The target was a pyrimidine/purine nucleoside phosphorylase from Nitrosomonadales, and the binder was a nanobody.

Target sequence: MSQFDNVSVVKKANVFFDGKCVSHSVLFPDGTRKTVGVIMPGSQLTFNIDAPELMEITSGTCQVKIAGDTAAKTYTAGMQFNVAANSSFEIHAQDAVNYVCSFG

Starting nanobody, numbered sequentially along the chain: QVQLQESGGGLVQAGGSLRLSCAASGRTDGINLMGWYRQAPGKERELVATIDSDGDADYADSVRGRFTIARDNAKNTVYLQMNSLNPEDTAVYYCNADWFLATSYLGAYYWGQGTQVTVSS

Modelled complex:
């Protein structure tokens, strides 16, 4: 589905890698949190993960290599991947990659 | 990782005041938005107040004018001053924090264990 209902959006953006990745925190009524973000075209980024996260790709095409995996995998809209706490993943965005990150 | 520890809860008579504290420890250099939620018996958890790293605060309508959130970035501590308390404020109060480092961390979201506030009539 394409939208969240009845949420608060934190107006100040989370800015990573000099603007190559930008997200907004979304606060749900039950206290859970997600972020909605975009990774700029051509970006090659490595993200370190403190708590377990689910990454859902909502638009665009990217290659993702999770630490410990032997090879990168291609992700497009509707695909998702989990990253364990205290792990990392590399992501190469072929175009503007939109995502939702769910914590824990 | 980050640990959050609430303190300052207790029993207070209606009309009274309490000040809650939430101290953050661990990798605190990534802490950004902090806040307080509360959960009364038989009810869902609800947002009470938030404050960002610049000191900009937001409040639920039910507490606006009575509660004040404040933040000491040097101590990585957020405070909730609760005045004019009434029995409807009785709840477990939870601290939370949004965490990320702009250079390398996608983000995380942490909760404290909670502190009980009980307001007697």
């Amino acid at each position: 589905m394409s939208q969240f209902d009845n949420v608060s959006v934190v107006k100040k953006a989370n800015v990573f890698f000099d603007g190559k990745c930008v997200s907004h925190s979304v606060l749900f009524p039950d206290g859970t949190r997600k972020t909605v973000g975009v990774i700029m075209p051509g970006s090659q980024l490595t993200f370190n993960i403190d708590a377990p996260e689910l990454m859902e790709i909502t638009s665009g095409t990217c290659q993702v290599k999770i630490a410990g995996d032997t090879a990168a995998k291609t992700y497009t809209a509707g695909m998702q991947f989990n990253v364990a706490a205290n792990s990392s993943f590399e992501i190469h965005a072929q175009d503007a990659v939109n995502y939702v990150c769910s914590f824990g | 990782q980050v640990q959050l520890q609430e303190s300052g809860g207790g029993l207070v008579q209606a009309g009274g005041s309490l000040r809650l504290s939430c101290a953050a420890s661990g990798r605190t250099d990534g802490i950004n938005l902090m806040g307080w939620y509360r959960q009364a018996p038989g009810k869902e958890r609800e947002l009470v107040a938030t404050i960002d790293s610049d000191g900009d605060a937001d409040y639920a309508d039910s507490v606006r004018g009575r509660f004040t959130i404040a933040r000491d970035n040097a101590k990585n501590t957020v405070y909730l001053q609760m005045n004019s308390l009434n029995p409807e404020d009785t709840a477990v109060y939870y601290c939370n924090a949004d965490w990320f480092l702009a250079t390398s961390y996608l983000g995380a979201y942490y909760w404290g264990q909670g502190t009980q506030v009980t307001v007697s009539s």

The site spanned several strands and loops of the target, mixing hydrophobic residues such as F16, L27 and F103 with charged ones such as K12, R33 and D50. All structures here were computed rather than measured, so every binding effect is a prediction. Each variant was built on the best design so far, the incumbent, and compared with it. The starting design had no reliable pose on the target.

## Variant 1

With D52->K/L106->E, the nanobody's predicted engagement with the target was impaired. These substitutions reversed a charge in CDR2 and added one in CDR3. Neither design docked convincingly, so contacts could not explain the decline.

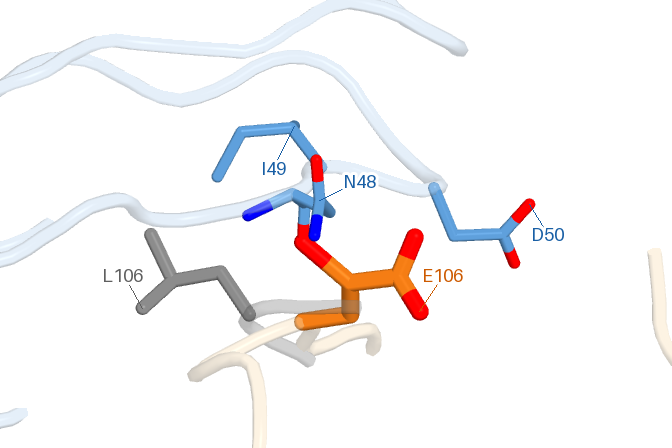
L106->E near target N48, I49 and D50, with the old binder laid onto the new pose (old side chain gray, new orange, target residues blue). Dashes in these pictures mark polar contacts in a single prediction; the text goes by what most predictions agree on, which may be fewer bonds.

## Variant 2

According to the model, L33->W/D56->F/A108->E/Y109->D likely diminished binding. Aromatic rings entered CDR1 and CDR2, and acids entered CDR3, but no dependable pose emerged to show which mattered.

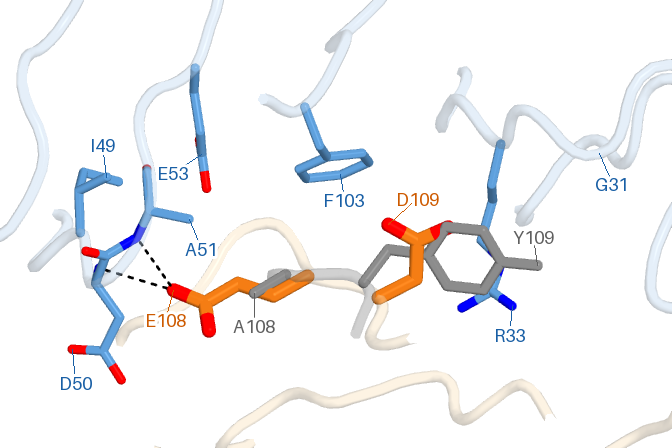
A108->E/Y109->D with target residues including R33, D50 and F103.

## Variant 3

Predicted binding after F100->Y/A102->Y was about the same. Both new tyrosines lay in CDR3, the placement stayed uncertain, and the starting design remained the incumbent.

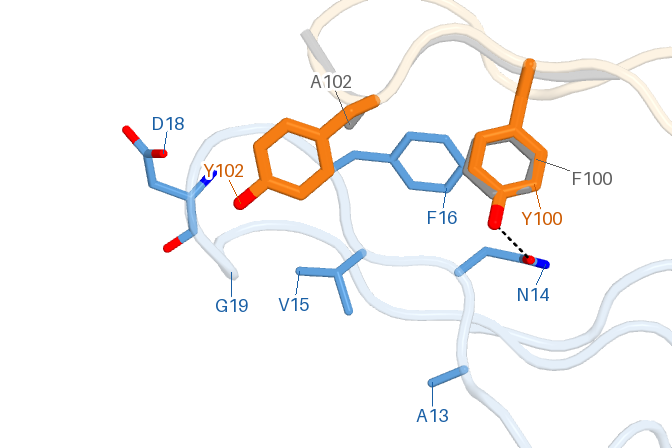
F100->Y/A102->Y with target residues including N14, V15 and F16.

## Variant 4

T103->M/Y105->H, also within CDR3, had a roughly neutral influence on modelled binding. Without a settled pose, this said little about what either position needed. Neither substitution was kept.

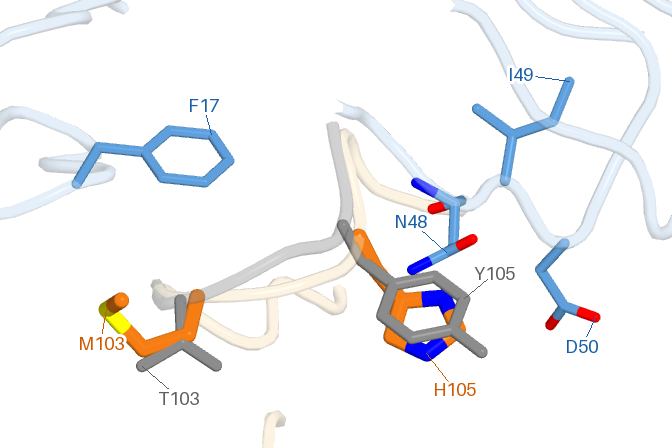
T103->M/Y105->H with target F17, N48, I49 and D50.

## Variant 5

Next came S53->D/Y109->L, and this binder was predicted to bind more strongly than the incumbent. A credible pose appeared. In CDR2, D53 formed a salt bridge with target K12, while in CDR3, L109 lay against target R33, whose long side chain offers a surface for a hydrophobic partner. Either could have helped settle the binder, and both were carried forward.

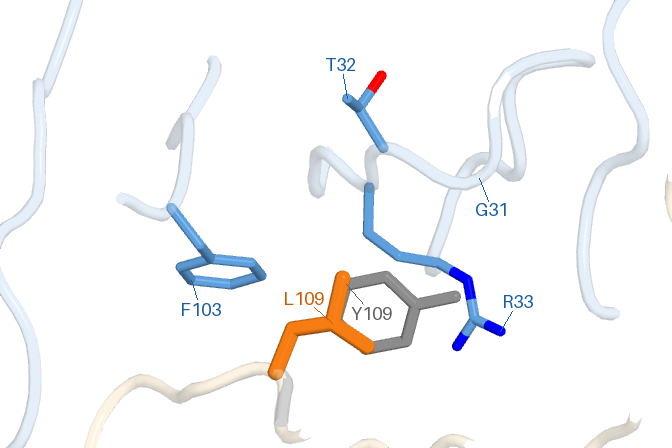
Y109->L with target G31, T32, R33 and F103.

## Variant 6

L106->Y/A108->S made the predicted hold on the target much looser. Binder L106 had nestled among target F47, E53, M55, F89 and C101, while A108 had grazed target A51 and F103. The variant lost its reliable pose, perhaps because that largely hydrophobic pocket suited leucine better than a bulkier tyrosine.

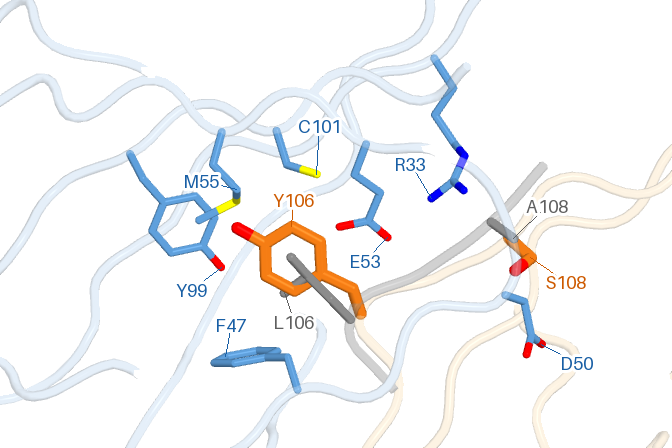
L106->Y/A108->S with target residues including F47, D50, E53 and M55.

## Variant 7

When the binder took on D53->S/Y105->G/L106->R/G107->I, its predicted engagement was greatly enhanced. CDR3 rearranged its contacts. Y105 had rested on target N48 and D50; now R106 lay there and formed a salt bridge with D50, leaving the pocket that L106 had filled. G105 only brushed target F16, F17, F47 and N48, and I107 packed against target F103, which glycine had merely skimmed.

The gain came despite losing the salt bridge from position 53 to target K12 and the hydrogen bond from binder Y110 to target D50. The new charge pair and hydrophobic contact plausibly outweighed those losses, although no substitution was isolated. This became the incumbent.

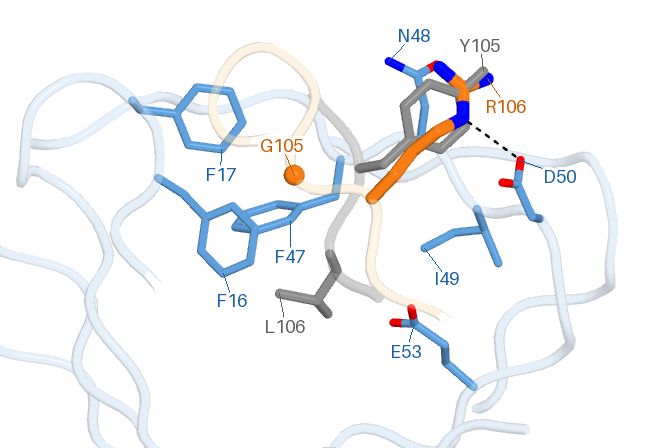
Y105->G/L106->R with target residues including F16, F47, N48 and D50.

## Variant 8

The model indicated that S104->N/G105->R likely diminished binding sharply. N104 kept the backbone hydrogen bond to target N48 and added packing there. R105 reached target F16, F17 and F47 and formed a salt bridge with target E53. These gains did not explain the result, though burying an arginine among aromatic rings may have cost more than the charge pair returned.

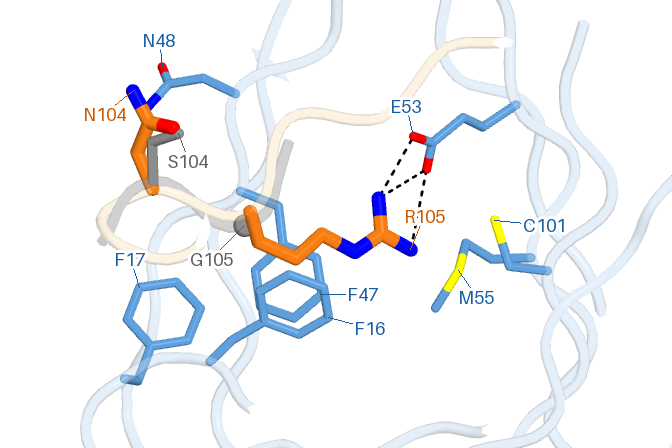
S104->N/G105->R with target residues including F16, F47, N48 and E53.

## Variant 9

Predicted binding after D98->E/S104->Y was far weaker. In CDR3, the longer E98 kept the salt bridge to target R33 and gained a hydrogen bond to target S25, but no longer packed against the arginine. Y104 retained the backbone bonding to target N48. Such modest shifts gave no clear reason for so large a drop.

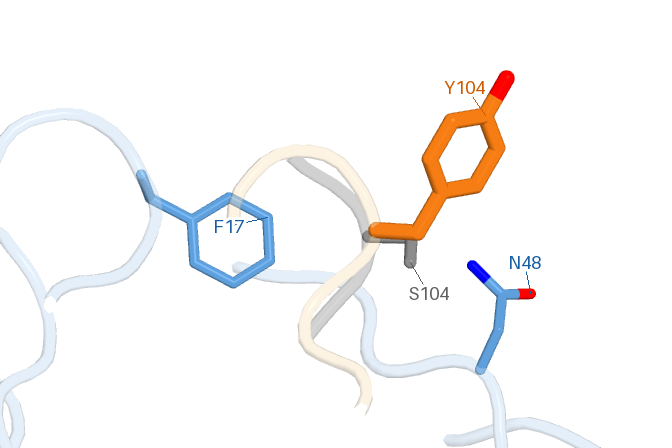
S104->Y with target F17 and N48.

## Variant 10

D52->E/S53->L/I107->L/A108->M strongly disfavored binding in the model. E52 preserved the salt bridge to target K12, while L53 lost serine's faint contact with it. L107 lay against target F16 as well as F103, and M108 moved onto target D50 and A51. Binder D98 stopped packing against target R33. Placing a hydrophobic methionine beside an acid may have hurt, but the cause remained unresolved.

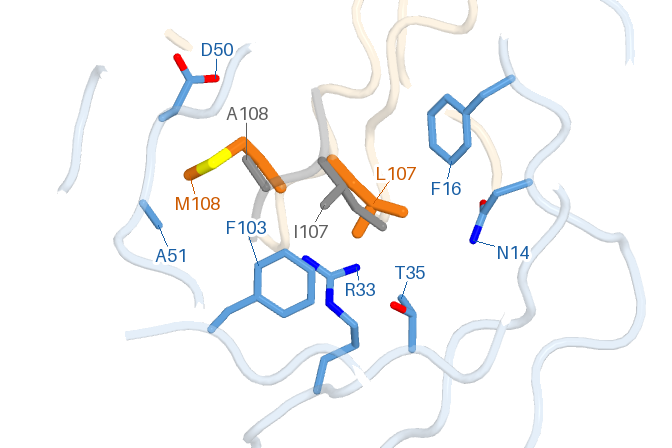
I107->L/A108->M with target residues including F16, D50, A51 and F103.

## Variant 11

The binder carrying L33->I/L109->K was predicted to bind far more weakly than the incumbent. L33 in CDR1 had packed against target L27, and L109 against target R33. No trustworthy pose survived. Lysine would have put a positive charge beside that arginine, so repulsion was a reasonable suspect, although the CDR1 substitution could have contributed.

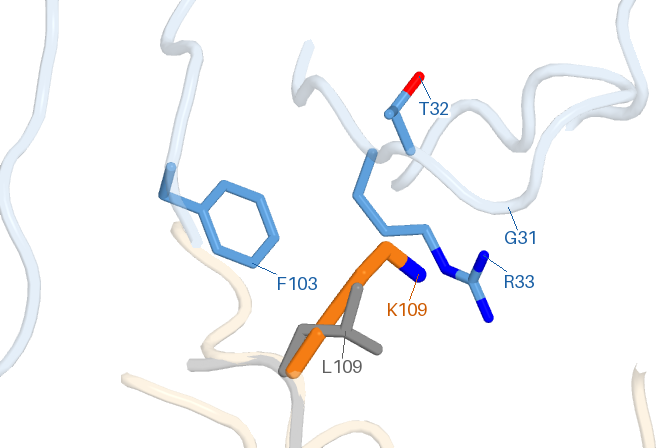
L109->K near target R33 and F103, with the variant laid onto the earlier design's pose.

## Variant 12

Under S53->G/G105->A, the computed hold was much looser. G53 lost the light contact with target K12. A105 pressed against target F16, F17 and F47, and the backbone hydrogen bond between binder A102 and target F17 disappeared. Even a methyl group at 105 may have displaced the loop, although the new glycine could also have loosened CDR2.

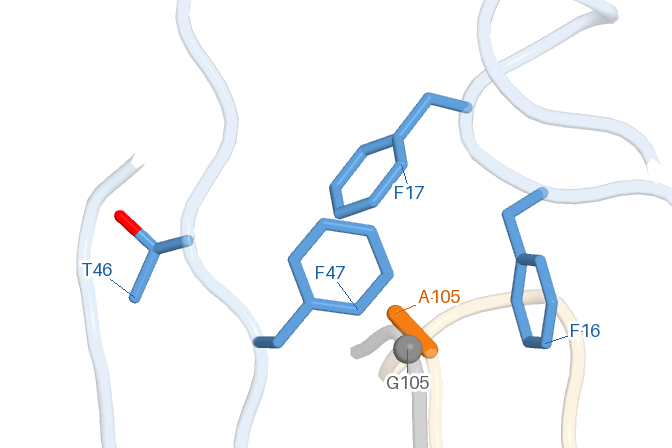
G105->A with target F16, F17, T46 and F47.

## Variant 13

With R106->Y/L109->Y, predicted engagement was severely impaired. Y106 covered target N48, I49 and D50 but could not replace arginine's salt bridge. Y109 kept the contact with target R33, reached target F103 and hydrogen-bonded to target S25, while binder D98 lost its packing against R33. The missing charge pair at target D50 was a plausible cause, for which extra aromatic contact apparently did not compensate.

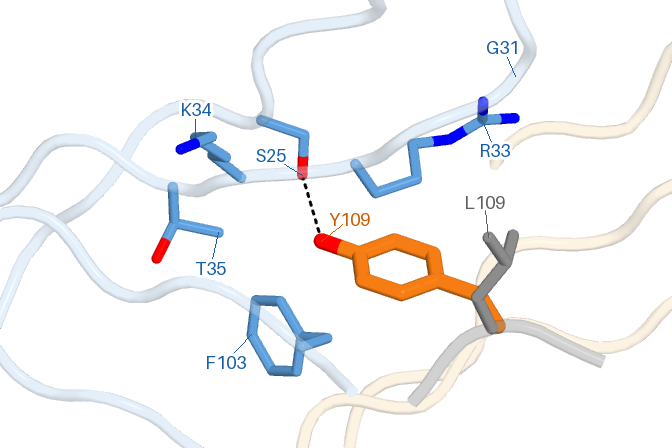
L109->Y with target residues including S25, R33 and F103.

## Variant 14

According to the model, N96->W/A108->S likely enhanced binding. At the base of CDR3, N96 had scarcely reached target R33, whereas W96 set its broad ring against hydrophobic target L27. S108 traded alanine's slight contact with target F103 for a hydrogen bond to target D50.

Other binder residues adjusted. L33 shifted from target L27 to V10, N32 gained a hydrogen bond to the backbone of target K12, and framework Y37 moved its hydrogen bond from target R33 to the backbone of F28. D98 gave up its packing against target R33. Both substitutions were kept. A108->S had also been in variant 6, a reminder that a substitution cannot be judged apart from its companions.

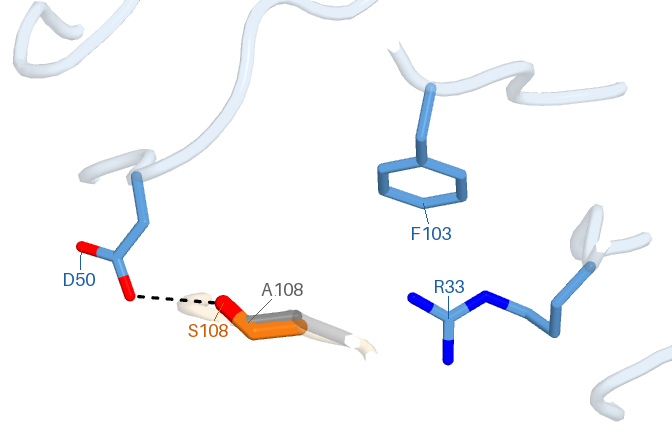
A108->S with target R33, D50 and F103.

## Variant 15

Predicted binding after N32->D/T103->R/G105->F/I107->G was far weaker, and the pose became unreliable. Binder N32 had hydrogen-bonded to target N14 and the backbone of K12, T103 had brushed target F17, and I107 had packed against target F16, R33 and F103. Removing that isoleucine, crowding position 105 or losing asparagine's hydrogen-bond donor could each have been responsible.

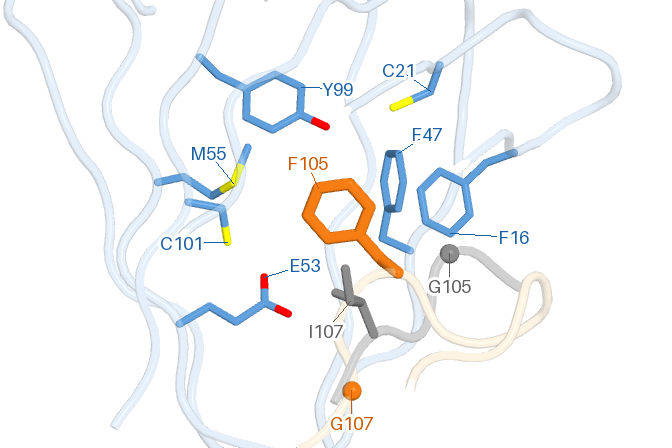
G105->F/I107->G with target residues including F16, F47 and M55.

## Variant 16

D52->S/G105->L/S108->P/L109->V heavily disfavored modelled binding and left no credible pose. Binder D52 had only grazed target K12 in this incumbent. Proline removed the hydroxyl that bonded to target D50, valine shortened the side chain facing target R33, and leucine again added bulk at 105. Their effects could not be separated.

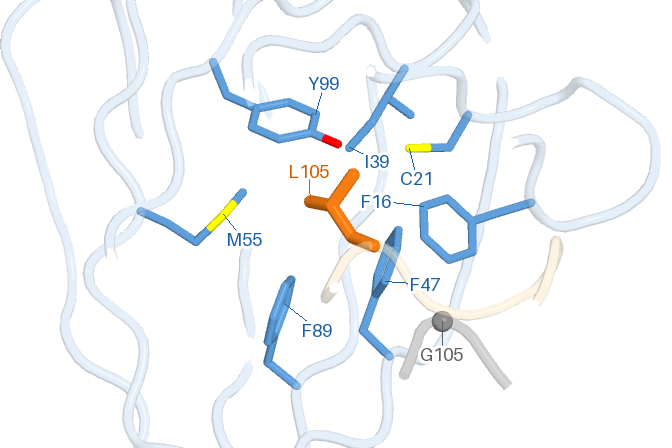
G105->L near target F16, F47 and M55, with the variant laid onto the earlier design's pose.

## Variant 17

The binder carrying G55->R/F100->Y/L101->N/L109->I was predicted to bind more strongly than the incumbent. Y100 kept phenylalanine's packing against target N14, V15 and F16 and added a hydrogen bond to the V15 backbone. I109 stayed against target R33, and binder R106 gained a hydrogen bond to the backbone of target I49.

Position 55 in CDR2 still made no lasting contact, and position 101 still only skimmed target F16. The added hydrogen bonds were thus the likeliest explanation, though F100->Y had brought no evident gain in the poorly docked variant 3. All four substitutions were carried forward.

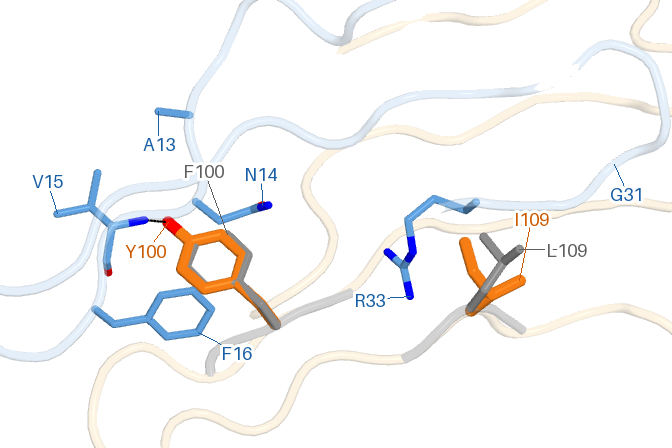
F100->Y/L109->I with target residues including N14, V15, F16 and R33.

## Variant 18

Y100->Q/T103->G left the predicted hold much looser. Q100 still touched target N14 and F16 but lost both the packing and the hydrogen bond at target V15. G103 brushed target F17 as threonine had. Binder N32 and S53 also lost their hydrogen bonds to the target's K12 and N14 region, suggesting that the aromatic ring had helped seat the neighboring loops.

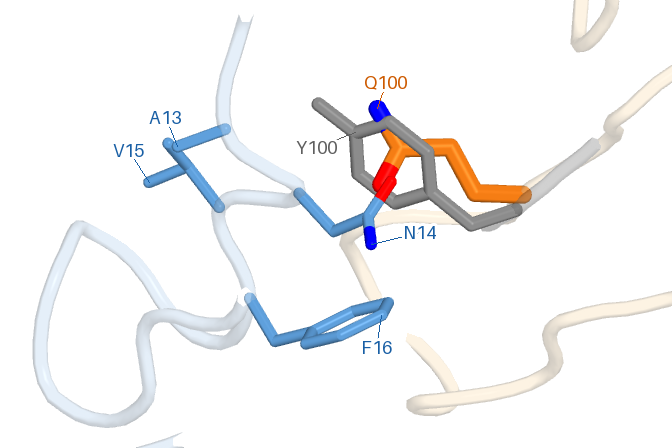
Y100->Q with target A13, N14, V15 and F16.

## What the target wanted

Variant 17 was the best design overall, with a confident modelled interface and far better predicted binding than the start.

Its sequence: QVQLQESGGGLVQAGGSLRLSCAASGRTDGINLMGWYRQAPGKERELVATIDSDRDADYADSVRGRFTIARDNAKNTVYLQMNSLNPEDTAVYYCWADWYNATSGRISIYWGQGTQVTVSS

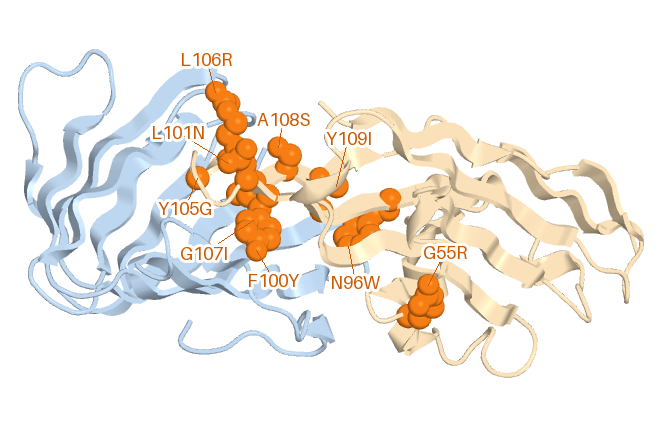
The whole final complex, with the target pale blue, the binder pale orange and side chains that differ from the start as orange spheres.

The predictions favored an interface carried mainly by CDR3, with complementary charges: binder D98 against target R33, and binder R106, supported by the small, polar S108, against target D50. They favored aromatic rings at binder 96 for target L27 and at binder 100 for target N14, V15 and F16. Branched hydrophobic side chains suited binder 107 and 109, around target F16, R33 and F103.

Binder A102 and S104 bonded through their backbones to target F17 and N48, and glycine was the favored residue at nearby 105. Outside CDR3, polar N32 and S53 and acidic D54 engaged target K12, with N32 also reaching N14, while binder L33 and Y37 rested on target V10 and G31.

The predictions argued against adding a side chain at 105, enlarging 104, placing a positive charge at 109, or giving up the ring at 100 or the arginine at 106. Because substitutions always came in groups, these preferences were inferences. Extra contacts alone were a poor guide, since several variants gained them and still fell far behind in predicted binding.